# Reshaping a nanobody against a PepSY domain-containing protein

Target, a PepSY domain-containing protein from Actinomycetota: MEVSKKRASQLVGLSERASELCAEINGWGYRVVQRDGEDFAVTMDYRSNRINVKIKDDEVTEVTVG

Starting nanobody: QVQLVESGGGSVQAGGSLRLSCAASGNILSLEYLGWFRQGPGKEREGVASILVSERVAYYTDSVKGRFTISQDNAKNTIYLQMNSLKPEDTAMYFCAGEEPRPYGPYSGIQWDYWGRGTQVTVSS

Co-folded model of the target and the binder:
Amino acid sequence: MEVSKKRASQLVGLSERASELCAEINGWGYRVVQRDGEDFAVTMDYRSNRINVKIKDDEVTEVTVG
Amino acid sequence: QVQLVESGGGSVQAGGSLRLSCAASGNILSLEYLGWFRQGPGKEREGVASILVSERVAYYTDSVKGRFTISQDNAKNTIYLQMNSLKPEDTAMYFCAGEEPRPYGPYSGIQWDYWGRGTQVTVSS
């Protein structure tokens, strides 16, 4: 499933668990790339059906497709 | 270990309504997610509607938005799926699924640990 950038950006402000559930029901890949300032190692690939989220204080602050 | 039991399936004509129930053997507040999945003839299983148990926030696949509503009754340890304006394309075995809370990590994907045996919904034209 391809990810719409507009729909994906609407996850900003959701809790981490809520954003994960939303991605799941939409058939999107989901990964956390940063939580509370800690960066996680991620693969160097690109996927048009995956969202990458940054989390601060249990809130999505940034969403990218890749 | 939680057991999930679906009920409320049946046959209905297009345009009709059905209400599915999923009763849990234990306290549903111990679960992170609950949801409804379906598998039609010759198709892969797909998500339909899901709920984040602690927040009672629901999400739906596009094909059912506006027609289906998931709800949660904590006192009865049950979730429901109200299905309105049913179409023949909604014909499927409907499964209830759940997952317990897991530690945070960079993991992707929800690991639906518990599954019911399913209830059949058939929508005739």
């Amino acid at each position: 499933m391809e990810v719409s950038k507009k729909r994906a950006s609407q996850l900003v402000g959701l809790s981490e668990r809520a954003s994960e559930l939303c991605a799941e029901i939409n058939g999107w890949g989901y990964r956390v790339v940063q939580r509370d300032g800690e960066d996680f190692a991620v693969t160097m690939d690109y996927r048009s059906n995956r969202i990458n989220v940054k989390i601060k204080d249990d809130e999505v602050t940034e969403v990218t497709v890749g | 270990q939680v057991q999930l039991v679906e009920s409320g399936g049946g046959s209905v004509q297009a345009g009709g309504s059905l209400r599915l129930s999923c009763a849990a053997s234990g306290n549903i507040l111990s679960l992170e997610y609950l949801g409804w999945f379906r598998q039609g003839p010759g198709k892969e299983r797909e998500g339909v509607a899901s709920i984040l148990v602690s927040e009672r926030v629901a999400y739906y696949t596009d094909s059912v938005k506006g027609r289906f509503t998931i709800s949660q009754d904590n006192a009865k340890n049950t979730i429901y799926l109200q299905m309105n304006s049913l179409k023949p394309e909604d014909t499927a075995m409907y499964f209830c699924a759940g997952e317990e809370p897991r530690p945070y990590g960079p993991y992707s994907g929800i690991q639906w640990d518990y599954w019911g045996r399913g209830t059949q919904v058939t929508v005739s034209s």

The site centred on a helical stretch of the target, where hydrophobic Ala18, Leu21 and Ile25 lay among charged Glu16, Arg17, Glu20 and Glu24. Strand residue Val32 and loop residues Leu14, Ser15, Arg35 and Phe40 extended it.

All structures and shifts in binding were computed, not measured. Each design was built on the best so far, called the reference, beginning with a nanobody that could not be placed reliably on the target. Changes always refer to the nanobody, which is numbered sequentially rather than by an antibody scheme.

## 1. Y59D

Binding was evaluated for Y59D in CDR2, which was predicted to hurt it. An aromatic ring gave way to a small acid, but neither version docked convincingly, so no contact explained the loss.

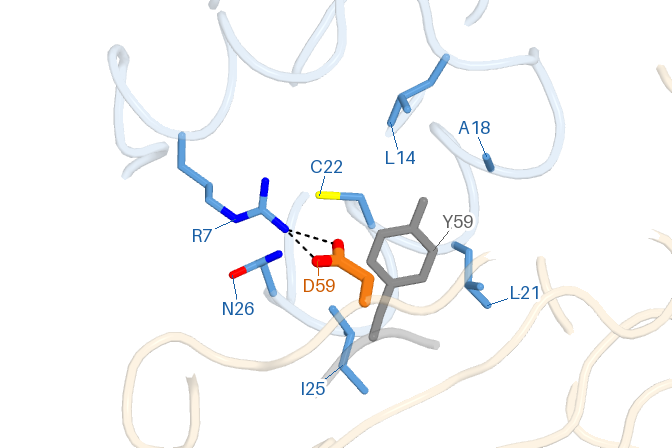
Y59D near target Leu21, Cys22 and Ile25, with the old side chain gray, the new one orange and target residues blue. Only one of the repeated predictions is pictured each time, with dashes for its possible hydrogen bonds; some don't hold up in repeat predictions, and the text doesn't count them.

## 2. L52Y

The L52Y variant, also in CDR2, seemed in the model to bind less strongly than the reference. The side chain grew larger, but the placement remained too uncertain to show why that mattered.

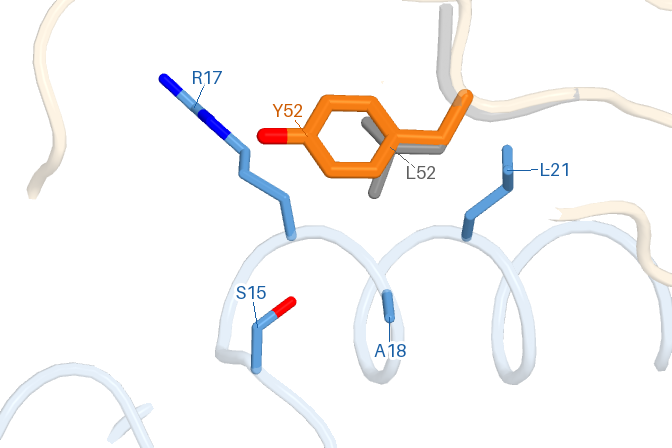
L52Y near target Ser15, Arg17, Ala18 and Leu21.

## 3. S50M, V57W, Y104R and G105D

By the model's reckoning, combining S50M and V57W in CDR2 with Y104R and G105D in CDR3 made a stronger binder, which became the reference.

A defined complex emerged. Met50 lay against target Leu21, Glu24 and Ile25, while Trp57 covered target Leu14, Ala18, Leu21 and Cys22. Arg104 formed a salt bridge with target Glu16, despite the like charge of target Arg17 nearby. Asp105 made no lasting contact. Hydrophobic coverage and charge pairing plausibly helped, though no single change could be credited.

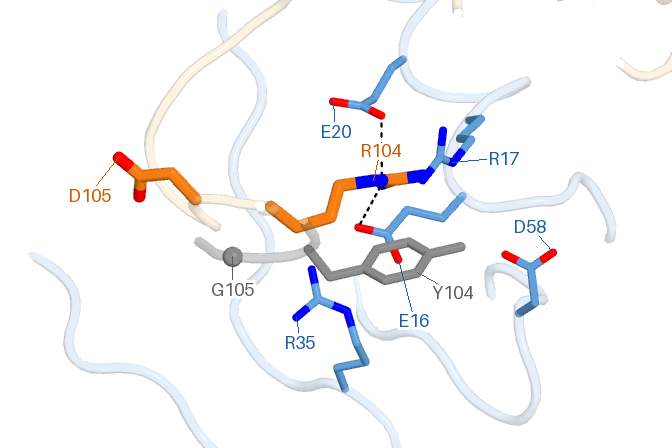
Y104R and G105D with target Glu16, Arg17, Glu20, Arg35 and Asp58.

## 4. L52V

The CDR2 change L52V was predicted to help binding and was carried forward. Leucine had touched only target Arg17, whereas valine also met target Leu21, and the nanobody's Glu55 gained a hydrogen bond to target Ser15. The shorter side chain probably let the loop sit more snugly, consistent with the earlier setback from tyrosine.

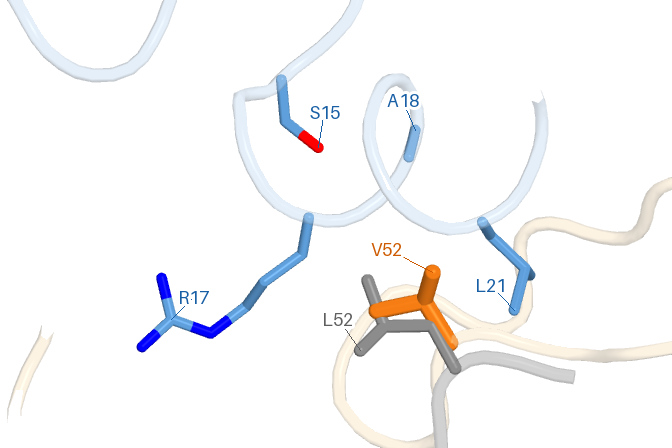
L52V with target Ser15, Arg17, Ala18 and Leu21.

## 5. Y107L

With Y107L in CDR3, modelled binding appeared much weaker than the reference's. Tyr107 had rested on target Ala41 and hydrogen-bonded to its backbone. Leucine's side chain could not offer that bond, and the complex no longer had a dependable arrangement.

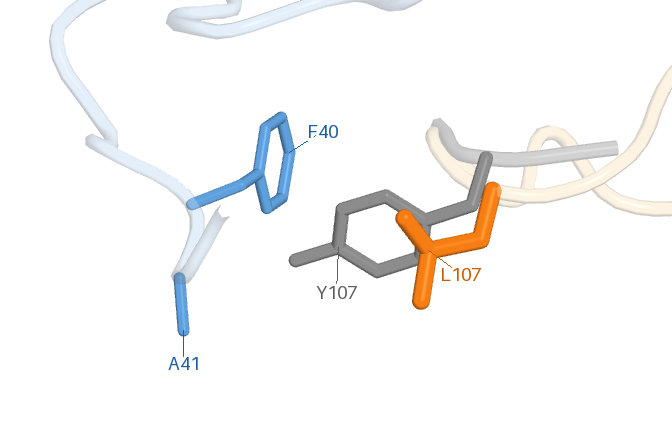
Y107L with target Phe40 and Ala41.

## 6. Y107P

The model rated the Y107P variant a stronger binder, making it the reference. Pro107 also gave up target Ala41, but settled against target Val32. Neighbouring Pro106 lost its own contact and backbone hydrogen bond with that valine.

The bond to Ala41 was therefore dispensable. Consecutive prolines may have stiffened CDR3 into a useful shape, which leucine could not do.

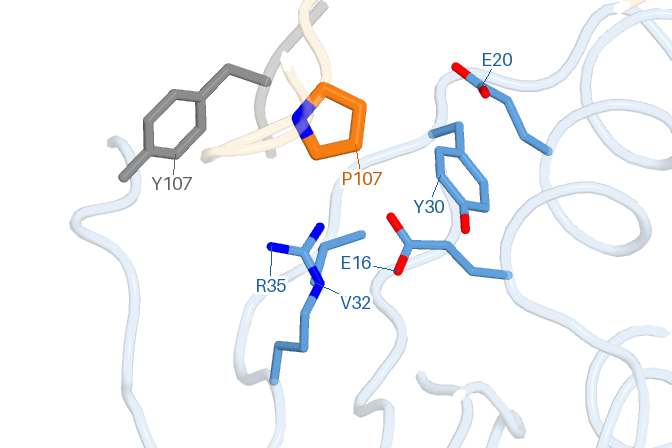
Y107P with target Tyr30, Val32 and Arg35, the old binder laid onto the new pose.

## 7. R104H

When binding was computed for R104H in CDR3, it fell sharply. Arg104 had paired with target Glu16 and Glu20 and made a backbone hydrogen bond to target Arg35. Histidine kept no stable contact, presumably because it was shorter and largely uncharged.

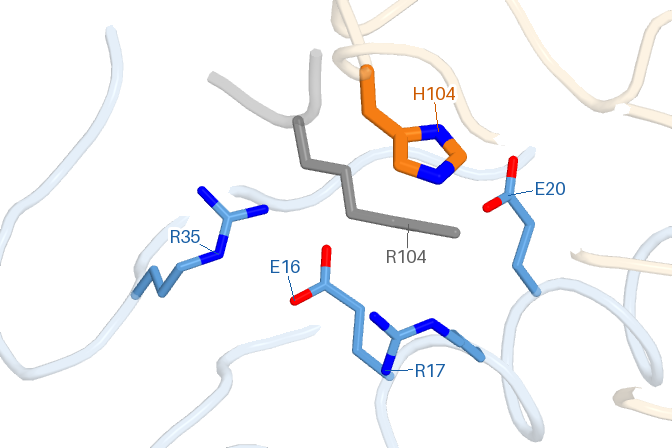
R104H with target Glu16, Arg17, Glu20 and Arg35.

## 8. Y33L, W57I, D105L and P106M

The variant carrying Y33L in CDR1, W57I in CDR2, and D105L and P106M in CDR3 was expected to bind far less strongly than the reference. It found no reliable position.

Tyr33 had lain across target Arg17, Glu20 and Leu21, hydrogen-bonding to Glu20 and the Arg17 backbone. Trp57 had covered target Leu14, Ala18 and Cys22, Pro106 had met target Phe40, and Asp105 had only grazed the surface. The blame could not be divided among them.

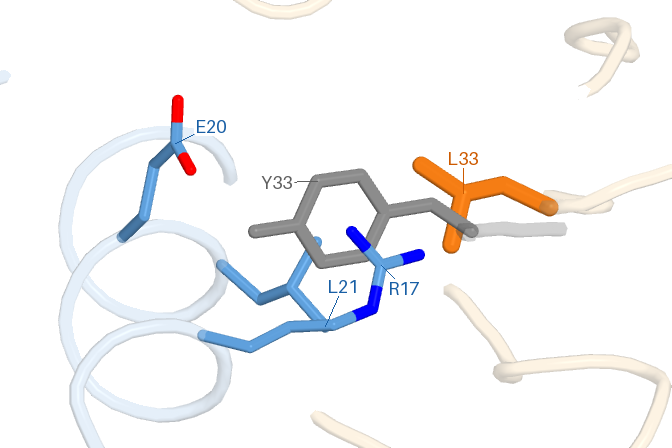
Y33L with target Arg17, Glu20 and Leu21.

## 9. R104S

By the model's estimate, R104S made a much weaker binder, with no settled placement. Like histidine, serine lacked the reach and charge to span target Glu16 and Glu20, suggesting that this pairing anchored CDR3.

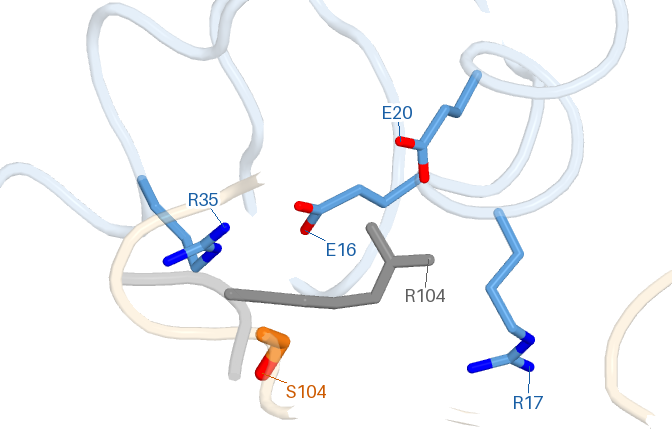
R104S with target Glu16, Arg17, Glu20 and Arg35.

## 10. Y33S

Tested alone, Y33S in CDR1 badly hurt predicted binding. Serine touched only target Leu21 and reproduced neither tyrosine hydrogen bond. Arg104 lost target Glu20, and Trp57 and Pro106 each lost a contact. New salt bridges, from Glu99 to target Arg17 and Arg104 to target Asp58, evidently did not compensate.

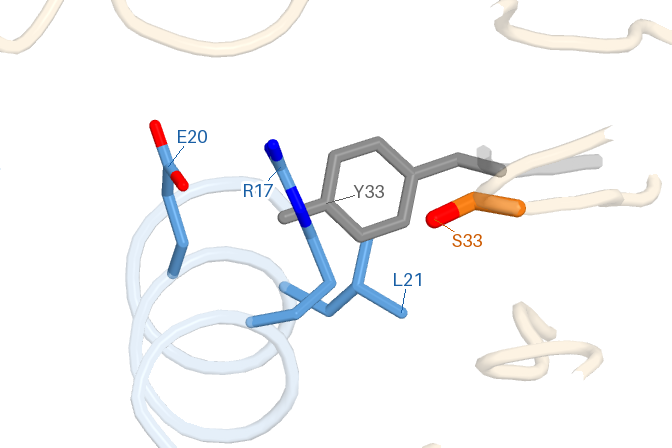
Y33S with target Arg17, Glu20 and Leu21.

## 11. E32A, Y33R, Y59F and I110V

With E32A and Y33R in CDR1, Y59F in CDR2 and I110V in CDR3, the nanobody seemed computationally to bind far less strongly, and its position became uncertain.

The changes removed Glu32's salt bridge to target Arg17 and replaced the Tyr33 ring with a positive charge. They also trimmed Tyr59, which had met target Cys22 and Ile25, and Ile110, which had met target Glu20 and Glu24. Losing Tyr33 was a likely contributor, but was not isolated here.

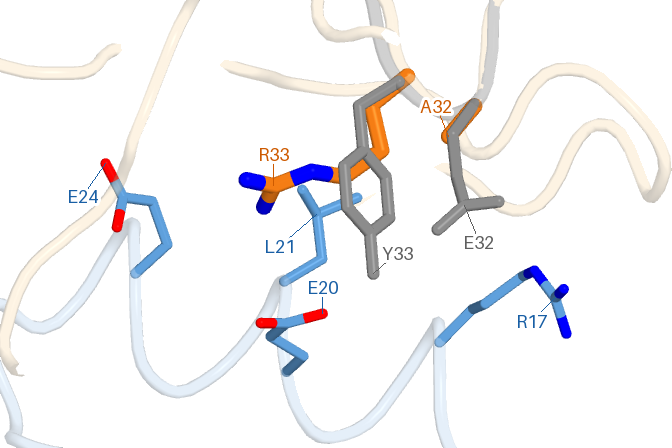
Y33R and E32A with target Arg17, Glu20, Leu21 and Glu24, the variant laid onto the earlier design's pose.

## 12. G109A

The model judged G109A in CDR3 a much weaker binder than the reference. Gly109 had merely brushed target Glu20, and alanine made no persistent contact. Yet the nanobody shifted, separating Trp57 from target Cys22 and Pro106 from target Phe40. The loop may have needed glycine's backbone freedom, or lacked room for a methyl group.

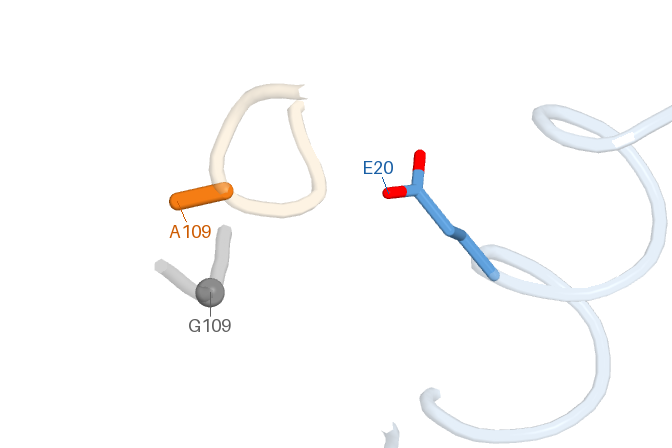
G109A with target Glu20.

## 13. D105M

Binding was next modelled for D105M in CDR3, which hurt it. Asp105 had only skimmed target Arg35 and Phe40, and methionine found no steady partner. Pro107 lost target Val32, and framework Thr61 lost target Ile25. The effect was probably indirect, perhaps through loop shape.

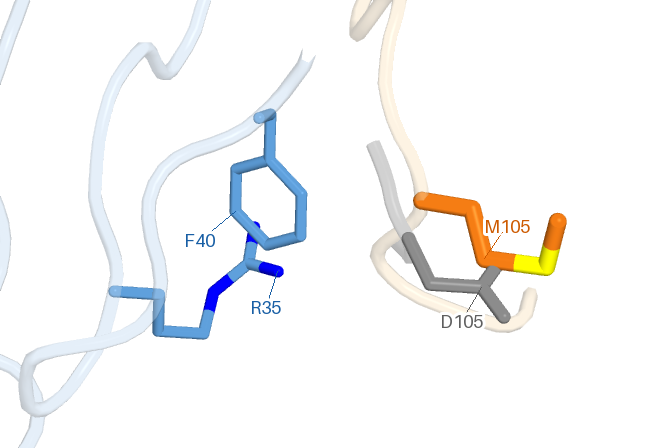
D105M with target Arg35 and Phe40.

## 14. Y33D

The Y33D variant was predicted to bind far less strongly than the reference and could not be docked with confidence. Aspartate removed the ring covering target Leu21 and would probably have put negative charge near target Glu20.

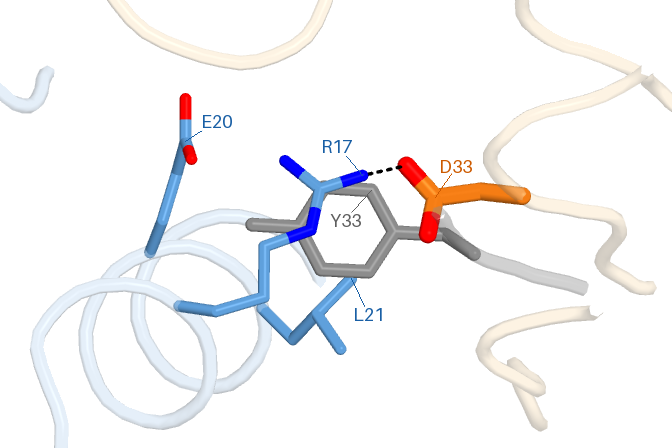
Y33D with target Arg17, Glu20 and Leu21.

## 15. Y33Q

In the calculations, Y33Q was a much weaker binder, again without a well-defined complex. Glutamine was neutral and could form hydrogen bonds, so polarity alone apparently could not replace tyrosine's broad, rigid face.

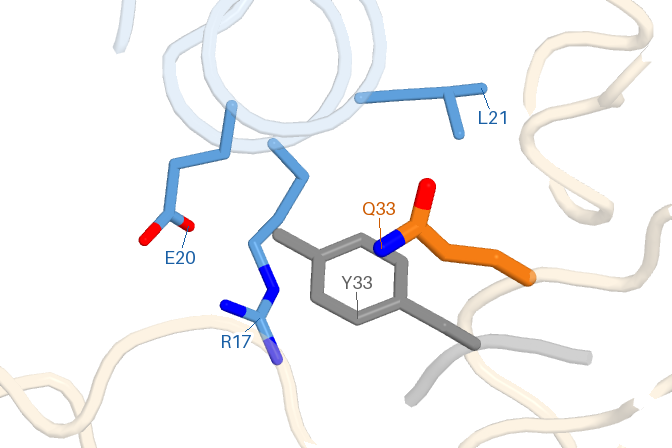
Y33Q with target Arg17, Glu20 and Leu21.

## 16. Y59I

Evaluation of Y59I in CDR2 predicted improved binding, and it became the reference. Isoleucine kept tyrosine's contacts with target Cys22 and Ile25 and added target Leu21, although Trp57 let go of Cys22. A branched aliphatic side chain seemed to suit this hydrophobic patch, which could also explain the earlier result with aspartate.

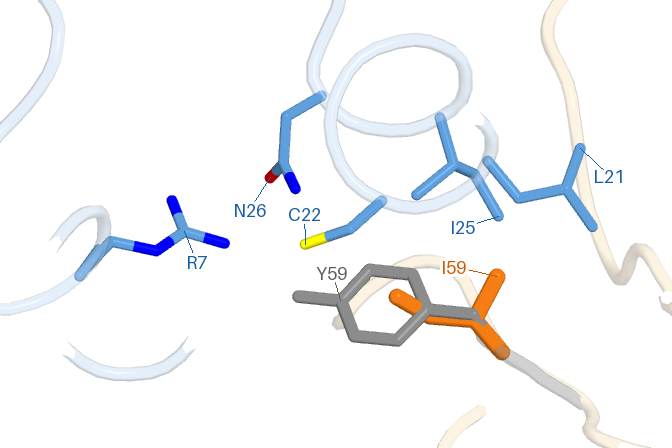
Y59I with target Leu21, Cys22, Ile25 and Asn26.

## 17. Y33A

Modelling suggested that the Y33A variant bound far less strongly than the reference. Alanine retained only target Leu21. Ile110 gained contact with that leucine, but Arg104 lost its salt bridge to target Glu16 and its contact with target Arg17. As with serine, removing the ring appeared to unsettle CDR3 too.

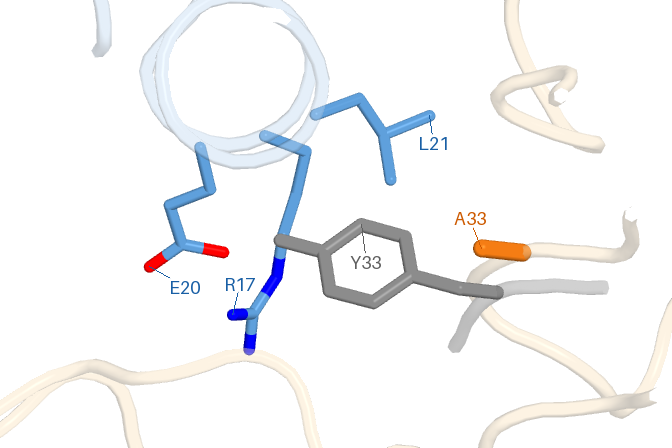
Y33A with target Arg17, Glu20 and Leu21.

## 18. M50S, V52L, I59Y and E99R

By the model's reckoning, the CDR2 reversions M50S, V52L and I59Y, together with E99R in CDR3, made a much weaker binder.

Position 50 lost target Glu24, positions 52 and 59 lost target Leu21, and Glu55 lost its bond to target Ser15. Tyr59 gained a hydrogen bond to target Asn26, and Arg99 paired with target Glu20 and Glu24, where glutamate had made no lasting contact. Poorer hydrophobic fit may have outweighed these gains, but the effect of E99R itself remained unknown.

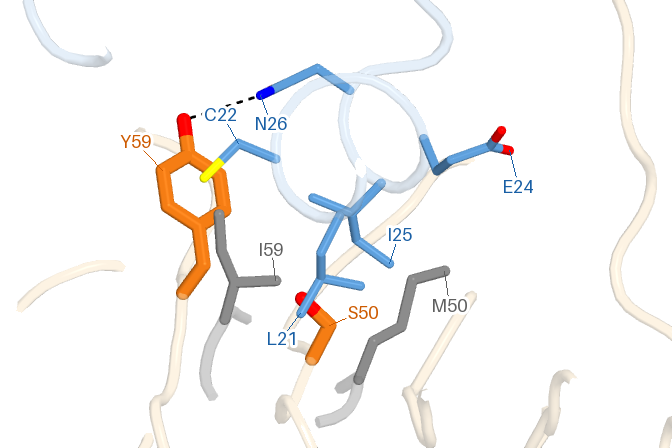
I59Y and M50S with target Leu21, Cys22, Glu24, Ile25 and Asn26.

## 19. Y33I, M50V, W57R and P107L

Combining Y33I in CDR1, M50V and W57R in CDR2, and P107L in CDR3 greatly hurt computed binding. The nanobody moved, and all four positions lost contacts. Ile33 kept only target Leu21, Val50 only target Ile25 and Arg57 only target Leu14, while Leu107 held nothing steadily. Val52 also came away from the helix, and no one change could be singled out.

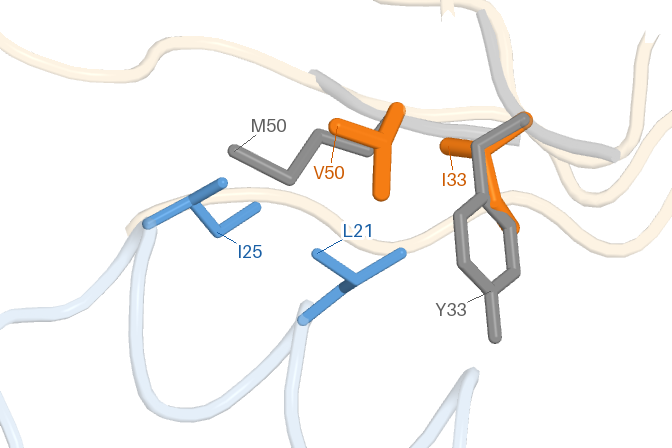
Y33I and M50V with target Leu21 and Ile25, the old binder laid onto the new pose.

## The best design

Design 16 was the best overall, carrying S50M, L52V, V57W, Y59I, Y104R, G105D and Y107P. It had a confidently modelled interface and far better predicted binding than the start.

Final sequence: QVQLVESGGGSVQAGGSLRLSCAASGNILSLEYLGWFRQGPGKEREGVAMIVVSERWAIYTDSVKGRFTISQDNAKNTIYLQMNSLKPEDTAMYFCAGEEPRPRDPPSGIQWDYWGRGTQVTVSS

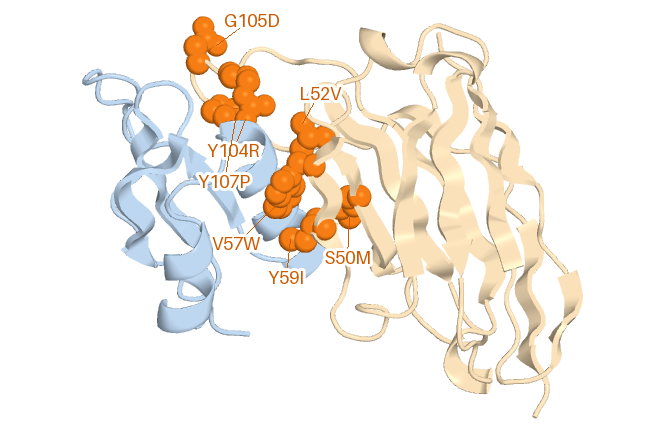
The whole final complex, with the target pale blue, the binder pale orange and side chains that differ from the start as orange spheres.

## What this target wanted

The predictions favored hydrophobic coverage around target Leu21 and Ile25, supplied by Met50, compact Val52 and branched Ile59, with Trp57 extending it to target Leu14 and Ala18. Tyr33 combined a broad ring with two hydrogen bonds, and every design replacing it fared far worse, although no other aromatic was tried.

At the charged edge, they favored a long, positive side chain at 104 to reach target Glu16 and Glu20, and retained Glu32 opposite target Arg17. CDR3 did best with Asp105, Pro107 and Gly109, probably for its shape, while Pro106 met target Phe40 and Ile110 and Trp112 lay against the helix.

The predictions argued against shortening Arg104, removing Tyr33, adding bulk at 52 or 109, and placing an acid at 59, methionine at 105 or leucine at 107. New salt bridges did not rescue designs that had lost their close fit to the helix.